Designing a nanobody against an FHA domain-containing protein

The target is an FHA domain-containing protein from Onchocercidae: MPVLAVLKGNDMDAYPVQQMNTAIGIDSSCDLNLRKIAPLCRAIAGRHAMLLFNKVTRRFELVLKHGNCFRVDGITYKNSDDSVKNILLCTCTGSSSVNYRHEIAYLHHGSIIDIGCARLIFASFF

The starting nanobody, numbered sequentially along its chain, is: EVQLVESGGGLVQAGGSLRLSCAASGSTFSINNKRWYRQAPGKQRELVASIYSNDFTMYVDSVKGRFTISRDNAENTLYLQMNSLKPEDTAVYYCWDQPPGERRPAYWGQGTQVTVSS

This is the structural model for those sequences.
């Protein structure tokens, strides 16, 4: 499958996205393992998020695994309304927006993704 | 606009099975992301299962291995097959449908009651 997009963080080789579903997290079963670029971070779940290619719209969607959160372009995403009161650090940069869309972020070229202390830049060629 | 109608709820004994259906309107059924939520009395509404346009599925841990989300694009119908039902599965179940794209509204069904007796 051709390279559909690239994910790049500090101190890692660019990750070519060549598949429909990309598991992201710190578990060894993840396609993109964030342990090397955020080795001391405790805010990343084993299987934290999925990057999904929507084959009909030809857009990428970043979706949460249950109980997690991430930030895309400064907007915090989570999958529970009552977790607002209990949100600790979702990312190491701390700040969150008022966006409460729960679990699906739609990515574009240049999207900045924060998962715990890991920051990734999404690049697509579409 | 998407309109959603759930059916298939009812009373069932623990260990039993039930299949919920959600009929959807609209020609964009196959591209929308779809979910089942549930709300038990006195509890917050919670995600149960999701299915995406590329057929990727996710489940909350409490239902993994027991519940299966699926869809039939030809019939514009979303399903939740519930096996090995437990009393804690008692809730109103809602289907949820969202067109892809930023800031698109999600659509909810009216809910169907599932009651699991011991």
């Amino acid at each position: 499958m051709p390279v559909l997009a690239v994910l790049k963080g500090n101190d890692m080789d660019a990750y070519p996205v060549q598949q429909m579903n990309t598991a992201i997290g710190i578990d060894s079963s993840c396609d993109l393992n964030l342990r090397k670029i955020a080795p001391l971070c405790r805010a990343i779940a084993g299987r934290h998020a999925m990057l999904l290619f929507n084959k009909v719209t030809r857009r990428f969607e970043l979706v949460l695994k249950h109980g997690n959160c991430f930030r895309v372009d400064g907007i915090t995403y989570k999958n529970s309304d009552d977790s607002v009161k209990n949100i600790l650090l979702c990312t190491c940069t701390g700040s969150s927006s008022v966006n409460y869309r729960h679990e699906i972020a739609y990515l574009h070229h240049g999207s900045i993704i924060d998962i715990g202390c890991a920051r990734l830049i999404f690049a697509s060629f579409f | 606009e998407v309109q959603l109608v759930e059916s298939g709820g009812g009373l069932v004994q623990a260990g039993g099975s039930l299949r919920l259906s959600c009929a959807a309107s609209g020609s964009t059924f196959s591209i929308n992301n779809k979910r089942w939520y549930r709300q038990a009395p006195g509890k917050q509404r919670e995600l149960v299962a999701s299915i995406y346009s590329n057929d990727f599925t996710m489940y909350v841990d409490s239902v993994k291995g027991r519940f299966t989300i699926s869809r039939d694009n030809a019939e514009n119908t979303l399903y939740l097959q519930m096996n090995s039902l437990k009393p804690e599965d008692t809730a109103v179940y809602y289907c949820w449908d969202q067109p892809p794209g930023e800031r698109r509204p999600a659509y909810w069904g009216q809910g169907t009651q599932v009651t699991v007796s011991s």

All structures and changes in binding described here are predicted by computation, not measured.

The first variant is I31Q/N33R/Q98K, and computed binding goes down sharply. In the starting binder, I31 in CDR1 rests against the target's V56, while N33 hydrogen bonds to the target's E61 and Y106 and lies against I104. Binder Q98, in CDR3, only grazes I104. The variant cannot be placed reliably, so its contacts are unknown. Arginine may be too long for the space asparagine fills, but any of the three mutations could be responsible. The starting design remains the running best.

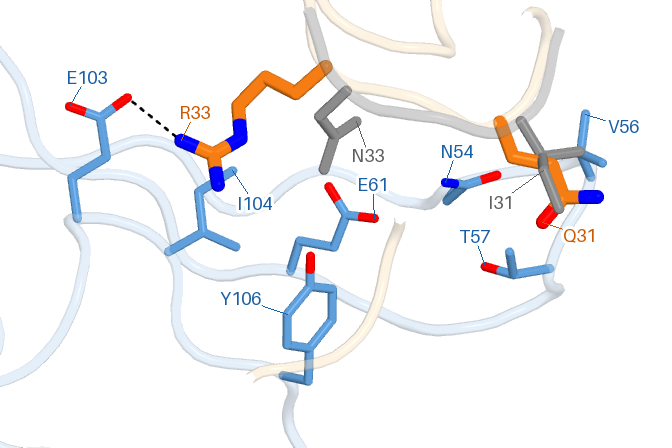
N33R and I31Q near target V56, E61, I104 and Y106, with old side chains in gray, new ones in orange and target residues in blue. The close-ups each come from a single predicted structure, whose polar contacts are dashed; the description keeps to bonds found in a majority of the models.

With Y52F/F56Y, both in CDR2, computed binding goes up. Binder residue 52 sits against the target's L52, V63 and I104 with or without its hydroxyl, and phenylalanine plausibly suits these hydrophobic neighbors. Binder residue 56 keeps its contacts with target N21, M50 and L52, and its new hydroxyl adds a hydrogen bond to K65. The pair thus removes a polar group from greasy surroundings and adds one where it has a partner. Either change could account for the gain, and both enter the running best.

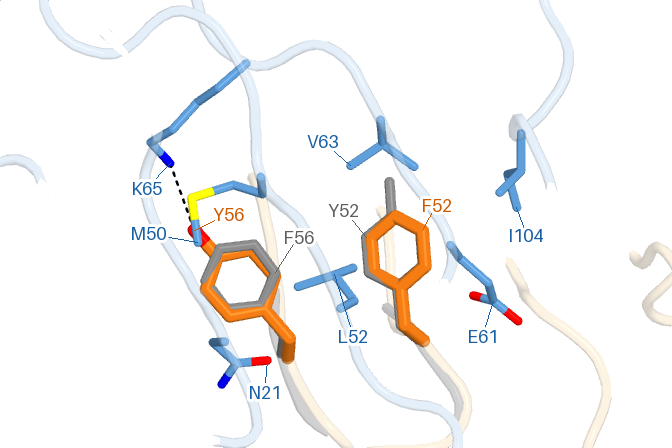
F56Y and Y52F with target N21, M50, L52, V63, K65 and I104.

Computed binding goes up again with I31S/E102P/A106H. The binder's smaller S31 still touches target V56 and now makes a backbone hydrogen bond to target N54. In CDR3, P102 lies against the target's Y106 as the glutamate did, and binder position 106 has no persistent contact before or after. Binder N33 loses its hydrogen bond to Y106. Serine may let CDR1 settle closer, though its share cannot be separated from the others. All three mutations are carried forward.

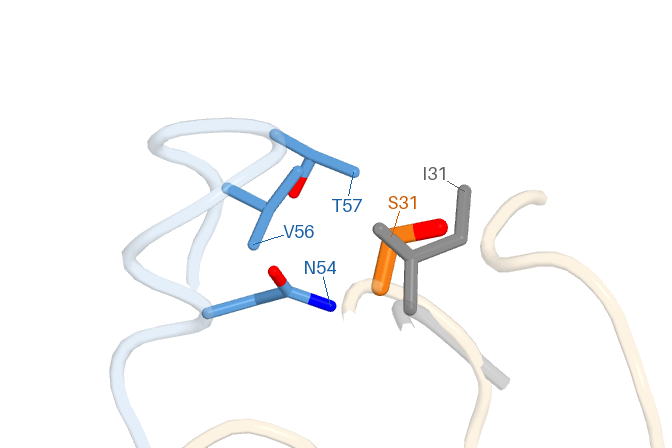
I31S beside target N54, V56 and T57.

Next comes R104G, in CDR3, and computed binding goes down. Neither the arginine nor the glycine makes lasting contact with the target, yet the binder's nearby P102 loses its contact with target Y106. Glycine allows more backbone freedom, so a looser loop is one possible explanation. The running best keeps R104.

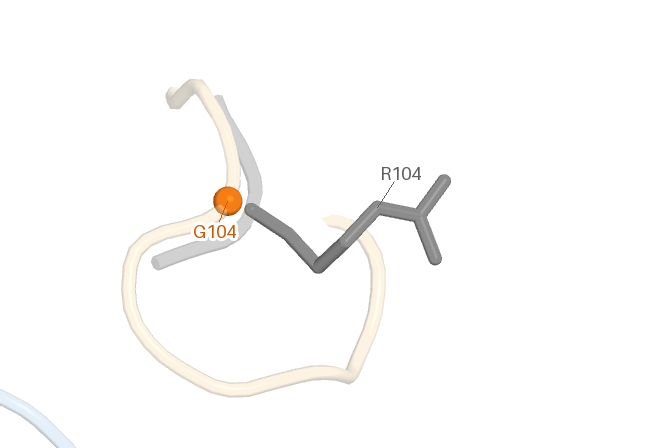
R104G, with no target residue close enough to be drawn.

The single mutation S53D sends computed binding far down. The binder's S53, in CDR2, hydrogen bonds to the target's N54, and with aspartate there the complex has no dependable predicted arrangement. Aspartate is larger and charged, and it cannot donate a hydrogen bond as a hydroxyl can. Any of these differences could matter in a close polar fit. Serine stays.

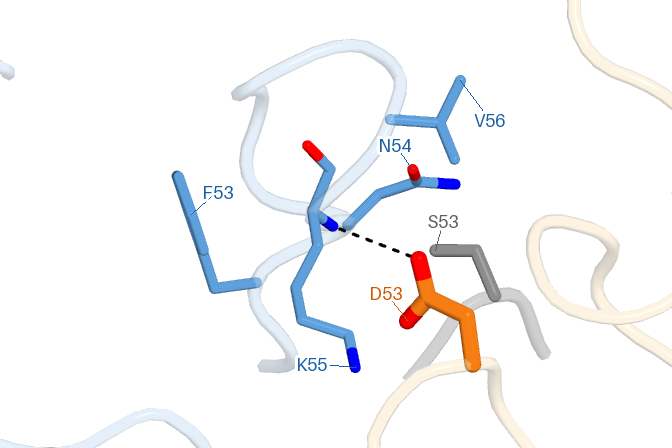
S53D beside target F53, N54, K55 and V56.

For P102N, computed binding goes up. The binder's asparagine preserves the contact that proline made with target Y106 and adds a hydrogen bond to that residue's backbone, something proline, lacking a donor, is poorly equipped to do. Elsewhere, binder N54 comes to rest against target K55, and binder H106 gains a hydrogen bond to target E103. The improvement probably reflects the new backbone bond together with these adjustments. N102 joins the running best.

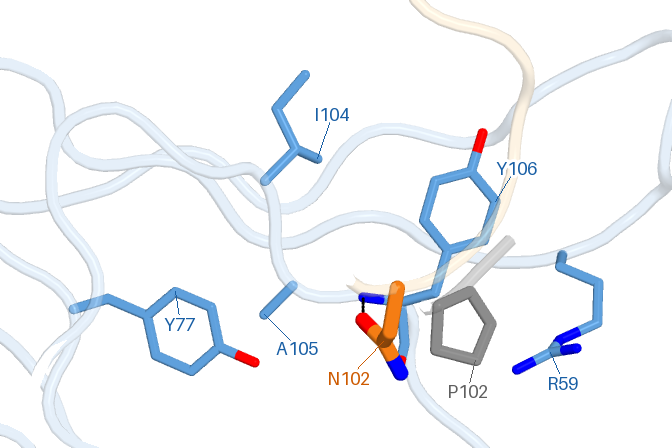
P102N with target R59, Y77, I104, A105 and Y106.

N33R/N54R/P100S changes all three CDRs, and computed binding goes down steeply. In the running best, binder N33 bonds to target E61, binder N54 bonds to target N21 and the backbone of F53, and binder P100 nestles against target T57 and Y106. No trustworthy placement emerges for the variant. This is the second such result with N33R, which suggests that the nearby E61 is not enough to make arginine welcome, although the mutation has company both times. The variant is set aside.

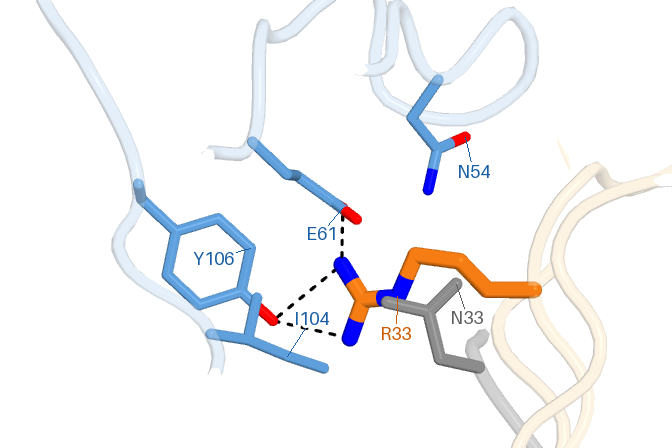
N33R with target N54, E61, I104 and Y106.

Under M58Q/R104G, computed binding goes down by a large margin. Binder M58, in CDR2, lies along the target's K65, whereas glutamine trades that contact for a hydrogen bond to the backbone of L64. G104 again has no stable partner. Binder Y56 leaves target N21, binder Q98 loses a hydrogen bond to target E103, and binder R35 swaps its bond to the target's H102 backbone for a salt bridge with E103. The binder's R103 also approaches the like-charged target R101. These scattered changes suggest a shifted interface, and neither mutation is kept.

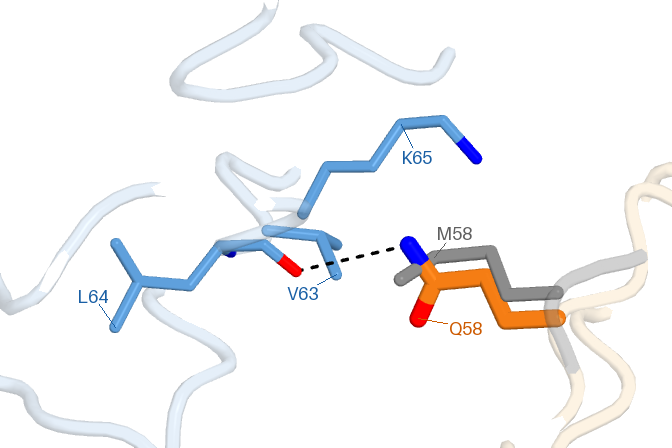
M58Q beside target V63, L64 and K65.

Computed binding also goes down heavily with F52Y/N54G/Y56N. This returns the hydroxyl to binder position 52, removes the side chain of binder N54, and takes away the ring that covers target N21, M50 and L52. The prediction cannot settle on how the variant sits. Since the starting design accommodates Y52, the other two mutations are the likelier causes. The running best is unchanged.

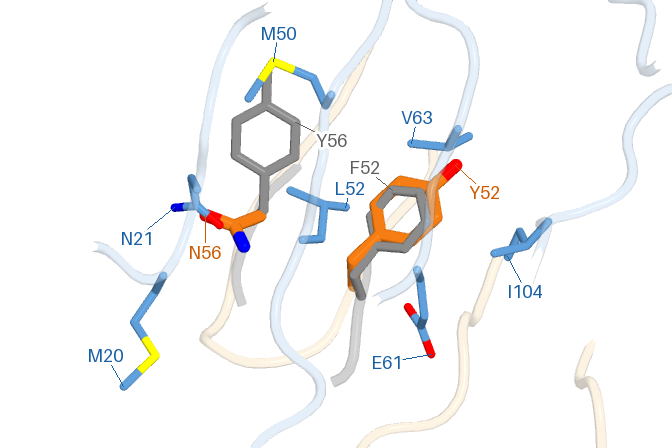
F52Y and Y56N, with the variant laid onto the earlier design's pose, near target N21, M50, L52, V63 and I104.

With M58Q alone, computed binding goes down, though less than when R104G accompanies it. Glutamine again bonds to the target's L64 backbone instead of lying along K65. The binder's R35, Q98 and H106 all lose their hydrogen bonds to target H102 or E103. Methionine's nonpolar chain probably suits the hydrocarbon stem of lysine, and one new hydrogen bond does not appear to repay the losses. M58 is retained.

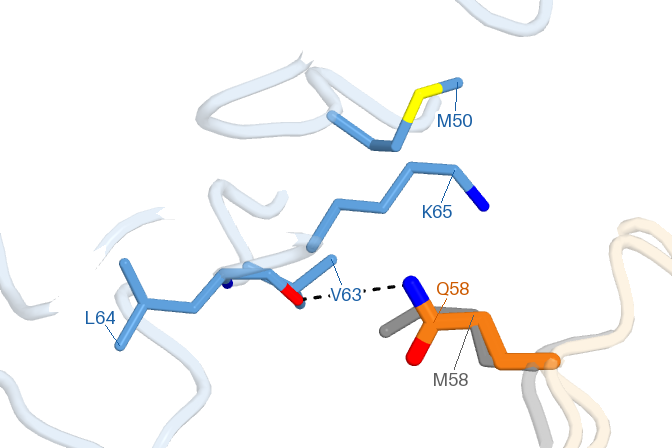
M58Q with target M50, V63, L64 and K65.

The variant S31T/R104G takes computed binding a long way down. Binder T31 keeps serine's contacts with target N54 and V56 and also reaches T57, while binder N102 gains a backbone bond to target R101. However, three binder residues lose their target partners: N54 leaves K55, Q98 leaves E103, and R103 leaves Y100. R104G is already unfavorable alone in an earlier design, so threonine's part is uncertain. Both mutations are dropped.

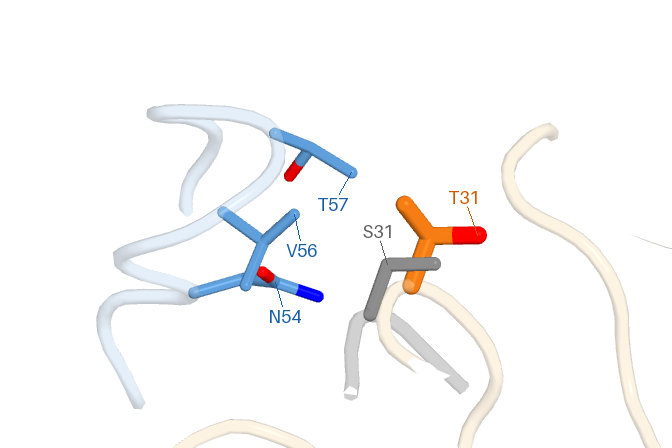
S31T beside target N54, V56 and T57.

When the neighboring arginines of CDR3 are replaced in R103S/R104G, computed binding goes down. Binder R103 rests on the target's Y100, an aromatic partner well suited to arginine's long, flat-ended side chain. Serine only brushes target R101, and G104 remains out of contact. Binder R35 gains packing and a salt bridge with target E103, but the three hydrogen bonds to target H102 and E103 disappear, apparently a poor exchange. The running best keeps both arginines.

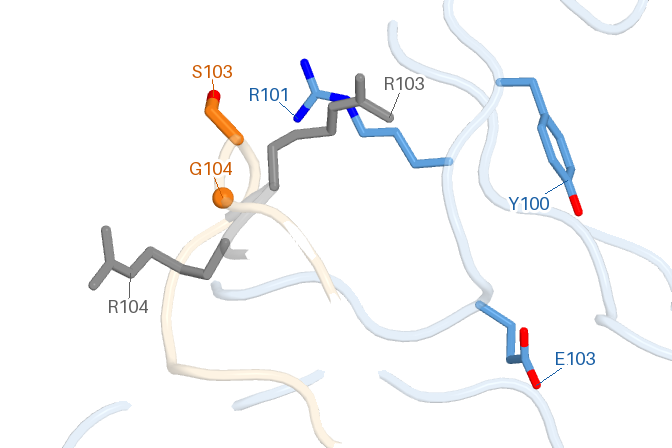
R103S and R104G near target Y100, R101 and E103.

For S30M/P100E, computed binding goes down sharply. In CDR1, binder S30 hardly reaches target V56, and methionine finds no consistent contact. Binder E100 preserves proline's contacts with target T57 and Y106 and adds a salt bridge to R59. R35 also forms its salt bridge with target E103, but the same three hydrogen bonds are lost. Proline may hold CDR3 in a useful shape, though M30 could contribute to the decline. Neither is adopted.

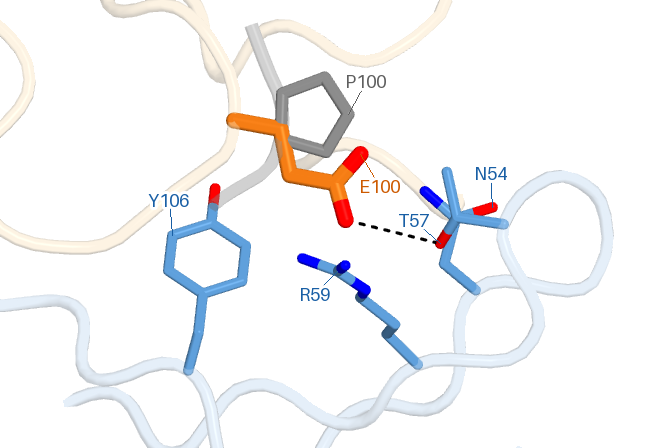
P100E with target N54, T57, R59 and Y106.

M58N/R103S likewise brings computed binding far down. Binder N58 hydrogen bonds to target K65 instead of lying along it, and binder S103 bonds to target R101 in place of arginine's contact with Y100. The binder's R35 and Q98 lose their bonds to target H102 and E103. At both mutated positions a short polar side chain replaces a long one, and the new hydrogen bonds seem not to compensate for the lost packing. The running best stands.

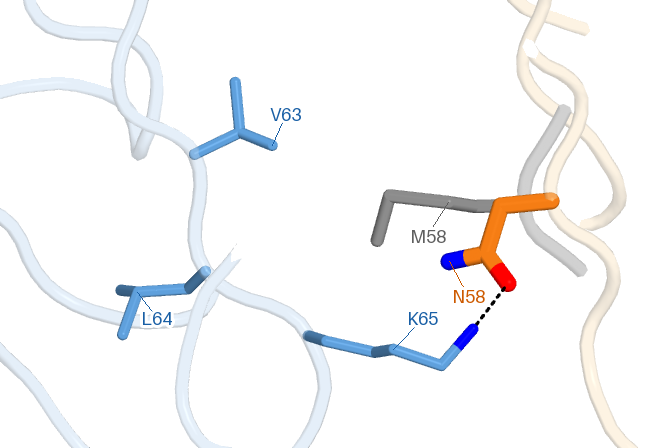
M58N beside target V63, L64 and K65.

With Y56A/R103I, computed binding goes down substantially. Binder A56 scarcely reaches target N21 and L52, giving up both M50 and the hydrogen bond to K65. Binder I103 does not take over arginine's place on target Y100, and binder Q98 now touches target E103 without bonding to it. Losing the aromatic ring is a plausible major cost, but both mutations remove contacts. Neither is carried forward.

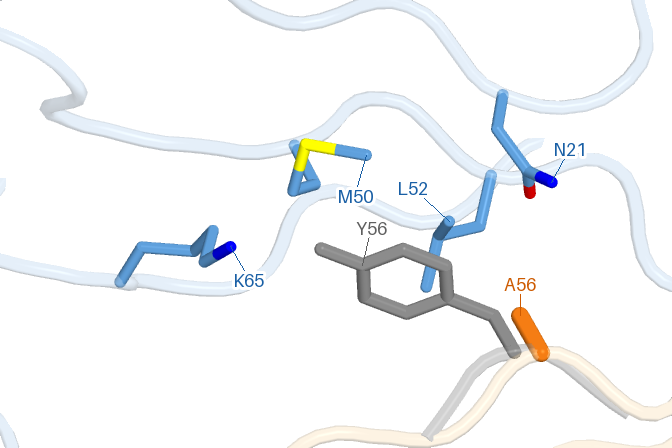
Y56A with target N21, M50, L52 and K65.

Y56F/P100Y makes computed binding go down by a wide margin. Binder F56 keeps the ring contacts but cannot hydrogen bond to target K65. The binder's new Y100 touches target N54 and E61 as well as T57 and Y106. Binder S53 and D55 also gain a backbone hydrogen bond and a salt bridge, respectively, with target K55. These contacts do not explain so large a fall, which may involve the missing hydroxyl, the loss of proline's rigidity, or both. The variant is not kept.

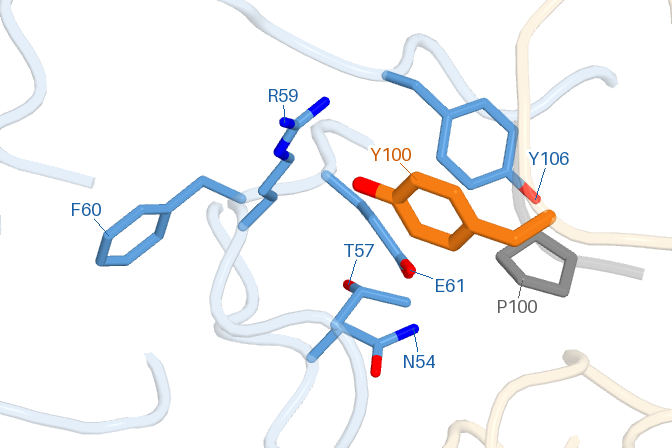
P100Y with target N54, T57, R59, E61 and Y106.

The best design overall is the one reached with P102N, which differs from the start by I31S/Y52F/F56Y/E102N/A106H. Its computed binding is far above that of the starting nanobody, and its interface is predicted with moderate confidence.

Its sequence is: EVQLVESGGGLVQAGGSLRLSCAASGSTFSSNNKRWYRQAPGKQRELVASIFSNDYTMYVDSVKGRFTISRDNAENTLYLQMNSLKPEDTAVYYCWDQPPGNRRPHYWGQGTQVTVSS

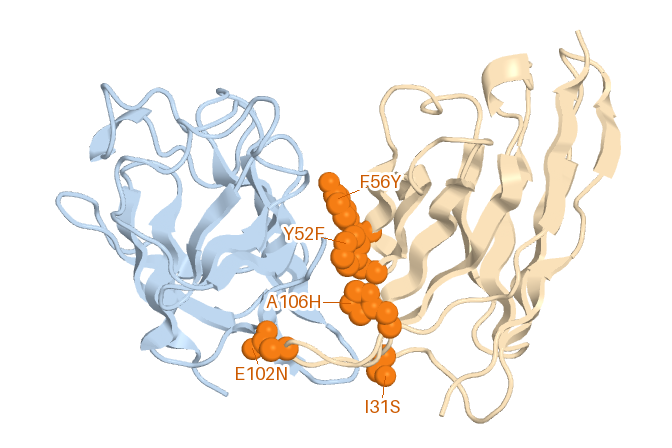
The whole final complex, with the target in pale blue, the binder in pale orange and side chains that differ from the start as orange spheres.

The predictions favor a binder that covers the target's hydrophobic strand residues with CDR2. That means phenylalanine at 52 against target L52, V63 and I104, together with tyrosine at 56 over target M50 and L52, its hydroxyl reaching K65. Methionine at 58 is preferred along K65. Around this patch, small neutral polar side chains fare best: binder S31 and S53 at target N54, binder N33 at E61, and binder N54 at target N21 and the F53 backbone.

In CDR3, the predictions favor P100 and N102 against target Y106, R103 against target Y100, and keeping R104 despite its lack of direct contact. The hydrogen bonds from binder R35, Q98 and H106 to target H102 and E103 appear worth preserving. The clearest things to avoid are aspartate at 53, glutamine at 58 and glycine at 104, each unfavorable alone. Arginine at 33, small residues at 56 and replacements for P100 or R103 are also suspect, though seen only in combinations. On this target, a new hydrogen bond or salt bridge is not predicted to help when it comes at the expense of existing contacts.